Recognition of a DOPA 4,5-dioxygenase family protein by a nanobody

The target was a DOPA 4,5-dioxygenase family protein from Pseudomonadota, with the sequence: MPRRPENIYPRYHAHVYFGPATVEQARALRELAMVELASAASIGRFHEKLVGPHPHWSFQMAFGAESFEQVIGWLETKRAGLDVLVHGETGDDYADHTAHAMWLGNDAPLDLSGFTPKNA

Its site consisted of helical surface and adjoining loops. The binder was a nanobody, which started as: QVKLQQSGGGLVQPGGSLRLSCAASESIDDNILLGWYRQAPGNQRELVATIEGEDVTIYADSVKGRFTISRDNAKNTVYLQMNNLEPGDTAVYYCNLLDLNARKPGPMYWGQGTQVTVSS

Folding the sequences together gives this model.
Amino acid sequence: MPRRPENIYPRYHAHVYFGPATVEQARALRELAMVELASAASIGRFHEKLVGPHPHWSFQMAFGAESFEQVIGWLETKRAGLDVLVHGETGDDYADHTAHAMWLGNDAPLDLSGFTPKNA
Amino acid sequence: QVKLQQSGGGLVQPGGSLRLSCAASESIDDNILLGWYRQAPGNQRELVATIEGEDVTIYADSVKGRFTISRDNAKNTVYLQMNNLEPGDTAVYYCNLLDLNARKPGPMYWGQGTQVTVSS
Repeated sequence: MPRRPENIYPRYHAHVYFGPATVEQARALRELAMVELASAASIGRFHEKLVGPHPHWSFQMAFGAESFEQVIGWLETKRAGLDVLVHGETGDDYADHTAHAMWLGNDAPLDLSGFTPKNA
Repeated sequence: QVKLQQSGGGLVQPGGSLRLSCAASESIDDNILLGWYRQAPGNQRELVATIEGEDVTIYADSVKGRFTISRDNAKNTVYLQMNNLEPGDTAVYYCNLLDLNARKPGPMYWGQGTQVTVSS
């Protein structure tokens, strides 16, 4: 079972994953987030390409611990089967995408080649 | 599969009103996100209004105060009441259904499109 989101970090990114077959669903979800979560999260650009460590197309949501319950609860009710990576923002990018990674739905292998483990 | 059948639309003068209807082929429960989108020539499809559950509504800024989304669960139908229409409202309007209970991501269900033309 993939690790589920827990509110134990000071800040978070959530990455909503999609692809060519789900692009319209993800676009609608992002439009809703920009209205309903305007005060709780910063909503990133809509990427119809692979960026960073993500193995799927995605858009980002950035939020703090004070908004965690609101954002995660919203995603649980609205994602409608889309998988979401939720990770802590602790200053250690490798750990943030491994030990601090949490999931709504199915997990996915991340491309960690751009990160350097600090405690290898 | 849910089929969405649209009706309403047409040619109207500025300041006029139209009501769009969209009937679903199956029962609509409360965990369904229903919406209206529009697409003018040369533009991407954009959100106009959504309704979730009984009364949670969202409107694009450009239509607030002029358009009203509503639903009638007994008739499995969603409506868009459009008042004080402007030439900028000219577009093909699409109704849309997202099943928020979906366990796997998939395409959203779309109506066939209804032309609305606002011209003097």

Residues are numbered sequentially along each chain, not by an antibody scheme. All structures and outcomes described here were computed, and none was measured.

The target's helices offered nonpolar A28, L32 and V35 among polar Q25, acidic E24, E31 and E36, and basic K78, while a loop presented A80 and G81. From the nanobody's CDR2, E52 formed a salt bridge with target K78 and lay near E36, and I58 rested on target V35 and E36. CDR3 reached target Q25, A28, K78 and the loop.

The first variant, K104D, came out behind the starting design in the prediction and was set aside. The CDR3 lysine had only grazed target A80 and G81, yet with aspartate the nanobody could not be placed reliably. Such faint contacts did not explain the loss.

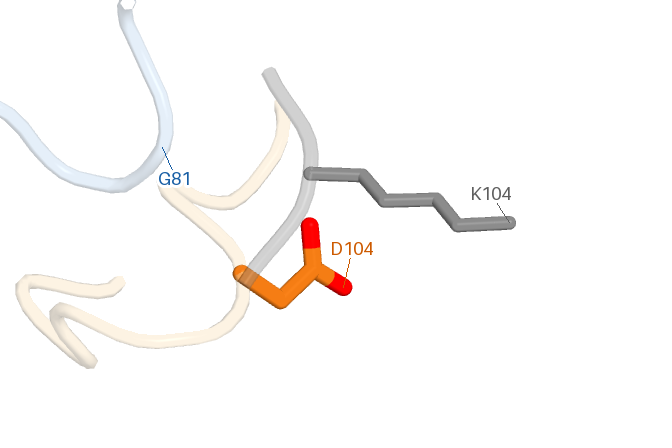
K104D is laid onto the earlier pose near target G81, with the old side chain gray, the new one orange and target residues blue. Each close-up shows one of several predicted models, with close polar atoms joined by dashes; only those that persist from model to model count as bonds in the text.

With E52S/D99V, the modelled interaction got stronger, and this became the best design so far. Serine at CDR2 position 52 just brushed target L32 and E36, giving up both the bridge to K78 and the like-charge approach to E36. Binder E54 took over both, and binder V56 settled against target V35. In CDR3, position 99 stayed at the fringe of target A80. Moving the acidic contact may have let CDR2 fit more comfortably, but neither mutation was tested alone.

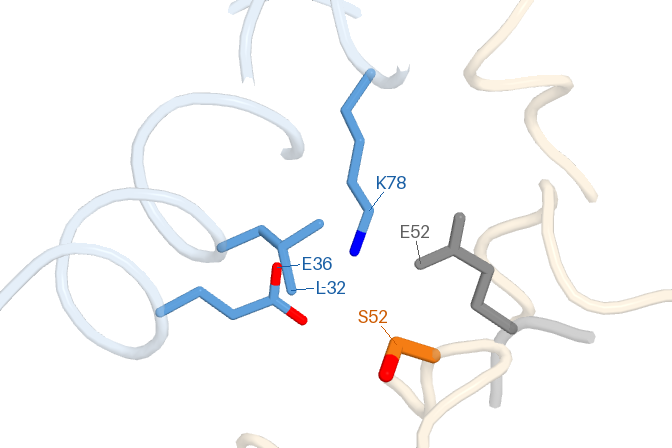
E52S is shown with target L32, E36 and K78.

K104D, tried again on this new background, was predicted to be helpful and was kept. Aspartate, like lysine, only skimmed target A80 and G81, so no direct contact accounted for the gain. The effect of this charge reversal evidently depended on the rest of the binder.

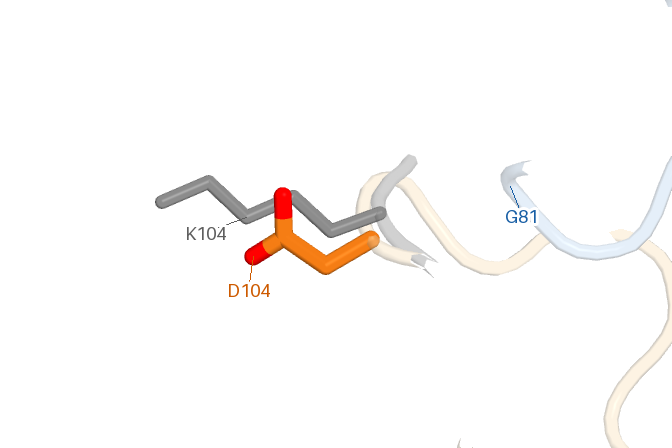
K104D is shown beside target G81.

S52Y was predicted to bind far worse. Serine had sat lightly beside target L32 and E36, whereas the tyrosine variant had no dependable placement. A bulky ring probably lacked room against the helix.

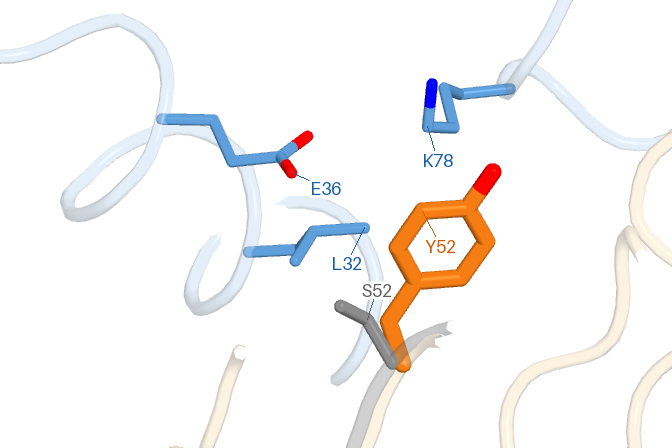
S52Y is shown with target L32, E36 and K78.

V56T, also in CDR2, came out ahead in the prediction and was carried forward. Threonine preserved valine's contacts with target V35 and E36, added L32, and hydrogen-bonded to E36. Binder S52 also gained a hydrogen bond to E36, although binder L100 lost a backbone bond to target R79. Threonine has nearly the shape of valine but carries a hydroxyl, which plausibly suited a spot where a nonpolar patch met a carboxylate.

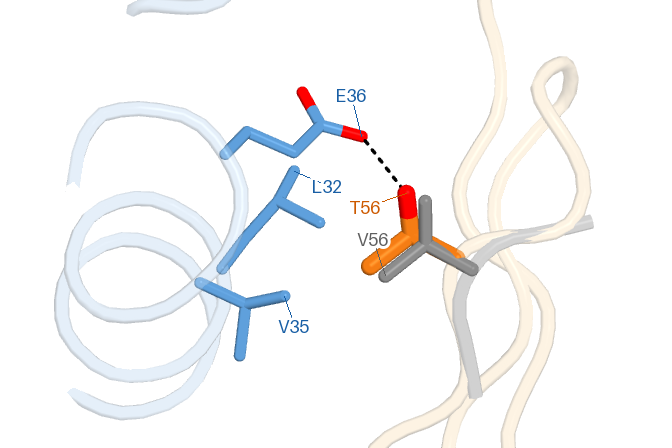
V56T is shown with target L32, V35 and E36.

P105D was far inferior by the score. The CDR3 proline had lain against target G81, while aspartate found no lasting partner. Binder N31 gained a hydrogen bond to the backbone of target T77 and binder P107 met target Q25, but binder L33 left target L32. Proline restricts the backbone and may have held the loop in a useful shape.

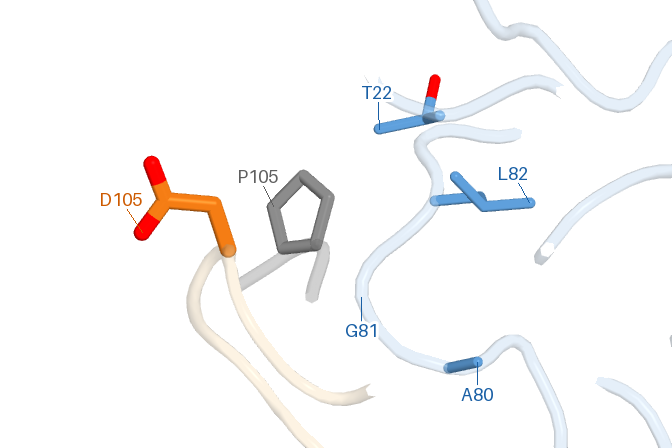
P105D is shown with target T22, A80, G81 and L82.

The CDR3 pair L98M/L100V made the modelled interaction much weaker. Binder L98 had contacted target Q25 and A80, and L100 had leaned on target K78 while sharing a backbone hydrogen bond with A80. The variant gave no trustworthy complex, and this result alone could not apportion the blame.

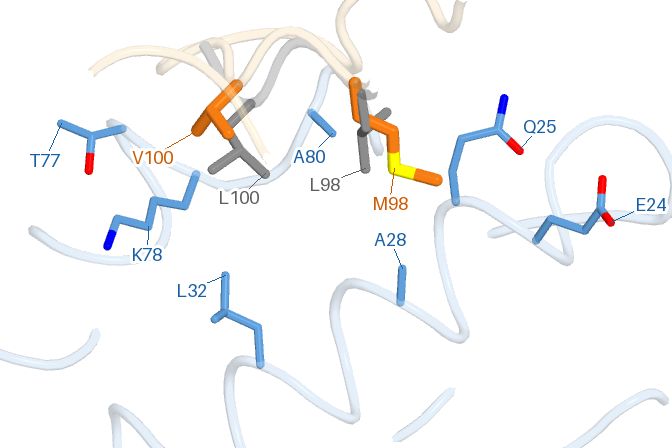
L98M/L100V is laid onto the earlier pose with target E24, Q25, A28, L32, T77, K78 and A80.

E54I/P105S fell far behind in the prediction. It removed both the CDR2 carboxylate that paired with target K78 and the proline next to target G81, leaving the nanobody's position uncertain. Either loss could have mattered, and any relief of repulsion from target E36 did not compensate.

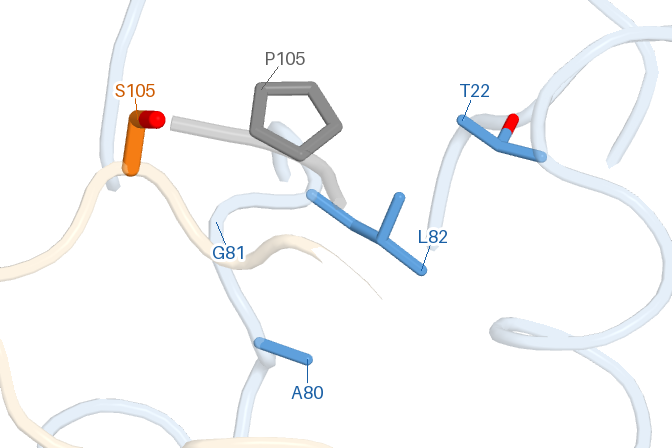
P105S is laid onto the earlier pose with target T22, A80, G81 and L82.

L98M alone was predicted to be harmless but brought no clear gain, so leucine stayed. Methionine kept the contact with target Q25 and lost that with A80. Its flexible chain seemed an adequate substitute, which pointed to L100V, or the combination, as the trouble in the earlier pair.

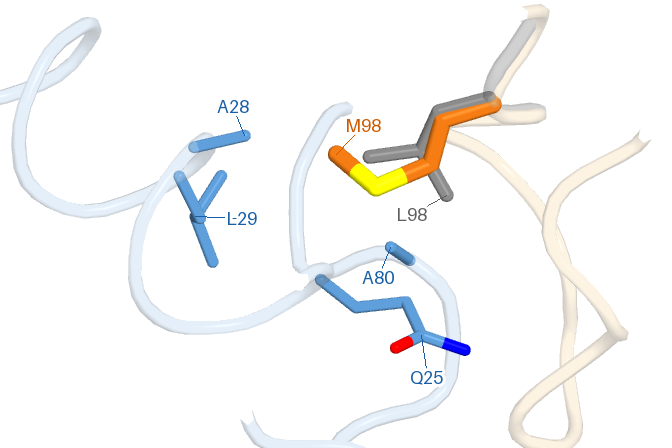
L98M is shown with target Q25, A28, L29 and A80.

L100I was predicted to be very harmful. Leucine's contact with target K78 and backbone bond to A80 gave way to an unresolved arrangement. Isoleucine, like valine, branches next to the backbone, and that shape may have hindered the close approach of the two main chains.

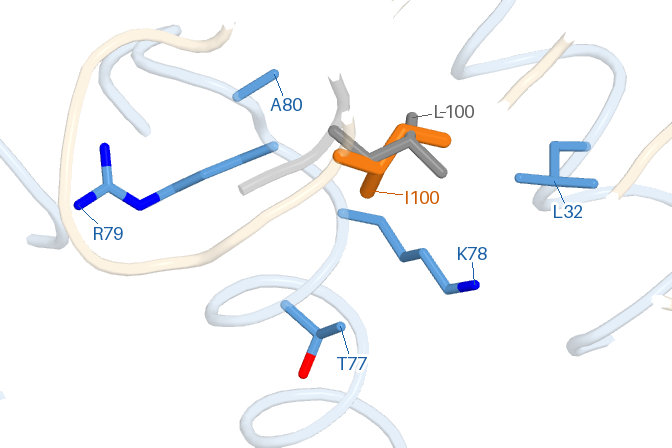
L100I is shown with target L32, T77, K78, R79 and A80.

For L98F, predicted binding was far worse. Leucine had fitted against target Q25 and A80, but no convincing fit emerged with phenylalanine. The rigid ring was probably too large for a space that accepted methionine.

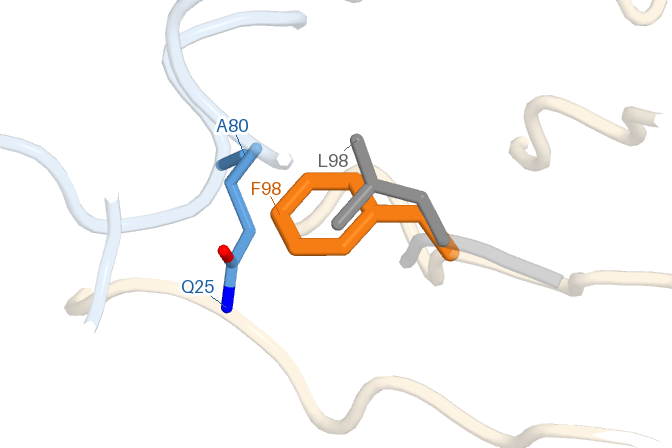
L98F is laid onto the earlier pose with target Q25 and A80.

M108P, late in CDR3, greatly weakened the modelled interaction. Methionine had stretched along target E24 and Q25, and with proline the binding geometry was undetermined. Proline has less reach and constrains the backbone, either of which could have been responsible.

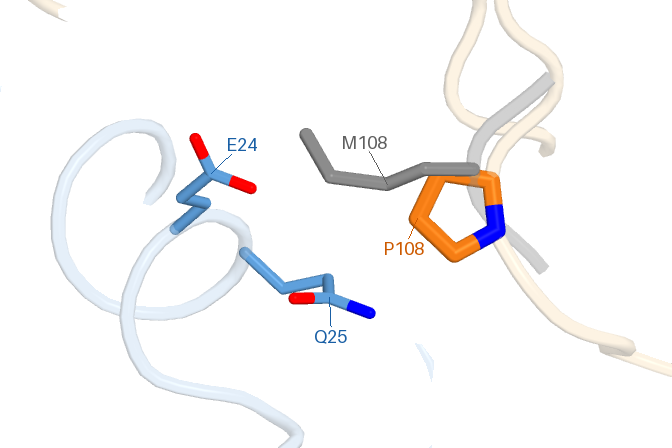
M108P is laid onto the earlier pose with target E24 and Q25.

L98V came out far behind the best design so far in the prediction. No reliable complex formed in the model, perhaps because valine was too short to reach target Q25 and A80 as leucine had. Taken with methionine and phenylalanine, it suggested that this position needed a particular size and shape as well as nonpolar character.

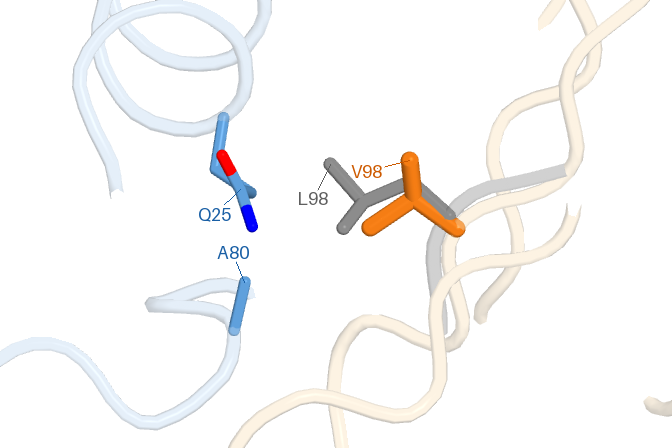
L98V is laid onto the earlier pose with target Q25 and A80.

V99Y left the prediction about level and was not adopted. Tyrosine, like valine, made only glancing contact with target A80, suggesting that this side chain had room outside the interface. Binder N31 gained a hydrogen bond to the backbone of target T77, and binder L33 and S52 met target A28 and L32, respectively, without net benefit.

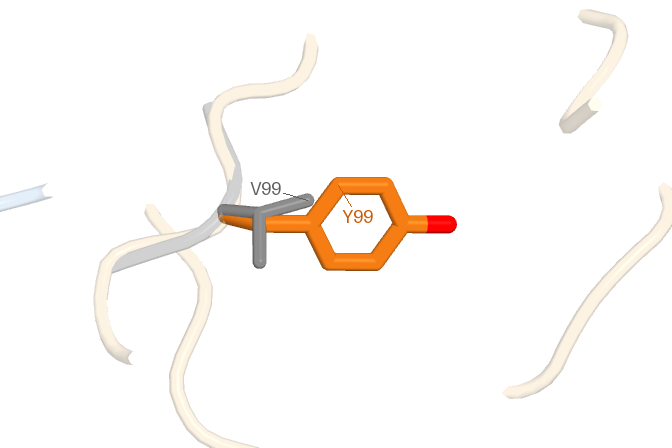
V99Y is shown with no target residue close enough to be drawn.

V99D/M108L proved much inferior by the score. It restored the original aspartate near target A80 and replaced the methionine on target E24 and Q25 with a shorter, branched chain. The variant could not be positioned with confidence, and the two effects could not be separated.

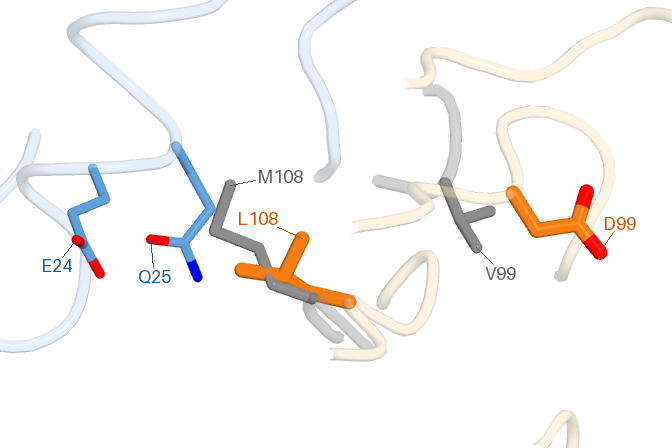
V99D/M108L is laid onto the earlier pose with target E24 and Q25.

P105V/M108L was predicted to bind much worse. The nanobody adopted a different pose, with position 105 moving from target G81 to A28, L29, L32 and K78, and position 108 from target E24 and Q25 to R27 and A28. Valine's new nonpolar contacts thus belonged to a rearranged interface and did not simply add to the old one.

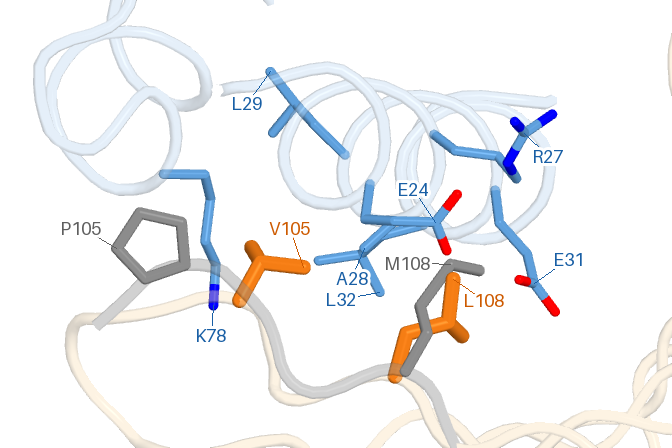
P105V/M108L is shown with the old binder laid onto the new pose, near target E24, R27, A28, L29, E31, L32 and K78.

With N101T, the modelled interaction became far weaker. The CDR3 asparagine had scarcely reached target T77, yet the threonine variant had no settled orientation. The contacts did not explain this, though an effect on loop conformation was possible.

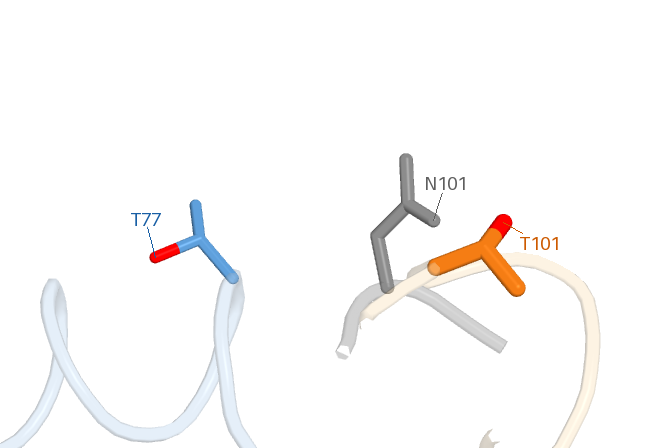
N101T is laid onto the earlier pose beside target T77.

I58L/V99N was predicted to be strongly harmful. Leucine at 58 retained target E31 and V35 but lost L32, while position 99 remained peripheral. Binder R45 lost its salt bridge to target E24, and target A80 lost its contact with binder L98 and its backbone bond with L100. New hydrogen bonds from binder N31 to target T77 and K78, and a contact from binder L33 to target A28, did not make up for this. The pair appeared to disturb the fit well beyond the mutated positions.

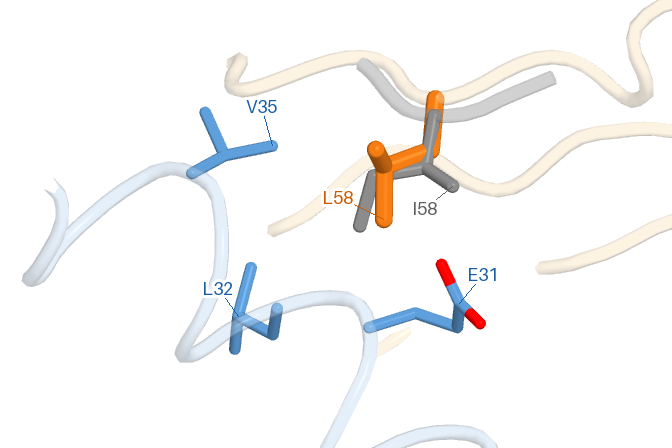
I58L is shown with target E31, L32 and V35.

The best design overall carried E52S/V56T/D99V/K104D. It was predicted to bind far better than the start, with a confidently modelled interface, and its sequence was: QVKLQQSGGGLVQPGGSLRLSCAASESIDDNILLGWYRQAPGNQRELVATISGEDTTIYADSVKGRFTISRDNAKNTVYLQMNNLEPGDTAVYYCNLLVLNARDPGPMYWGQGTQVTVSS

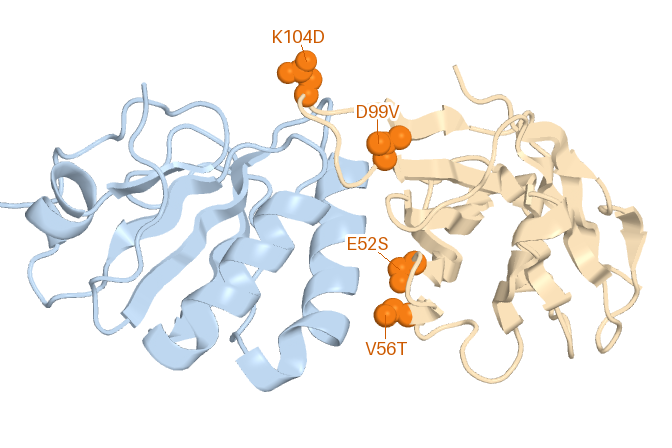
The final complex is shown with the target pale blue, the binder pale orange and the side chains that differ from the start as orange spheres.

Against this target, the predictions favored nonpolar cover for L32 and V35, supplied by binder L33, T56 and I58, with small hydroxyl side chains at binder positions 52 and 56 to hydrogen-bond to target E36. Salt bridges joined binder E54 to target K78 and framework R45 to target E24, which framework W110 also contacted. In CDR3, the predictions favored leucine or methionine at 98 against target Q25, leucine at 100 against K78, proline at 105 against G81, and methionine at 108 along E24 and Q25. The backbones of binder L100 and A102 bonded to target A80 and G81.

At the binder's margins, the predictions favored keeping N101, accepted valine or tyrosine at 99, and preferred aspartate at 104 only once E52S/D99V was present. They argued against aromatic bulk at 52 or 98, branching next to the backbone at 98, 100 or 101, proline at 108, and replacing the proline at 105.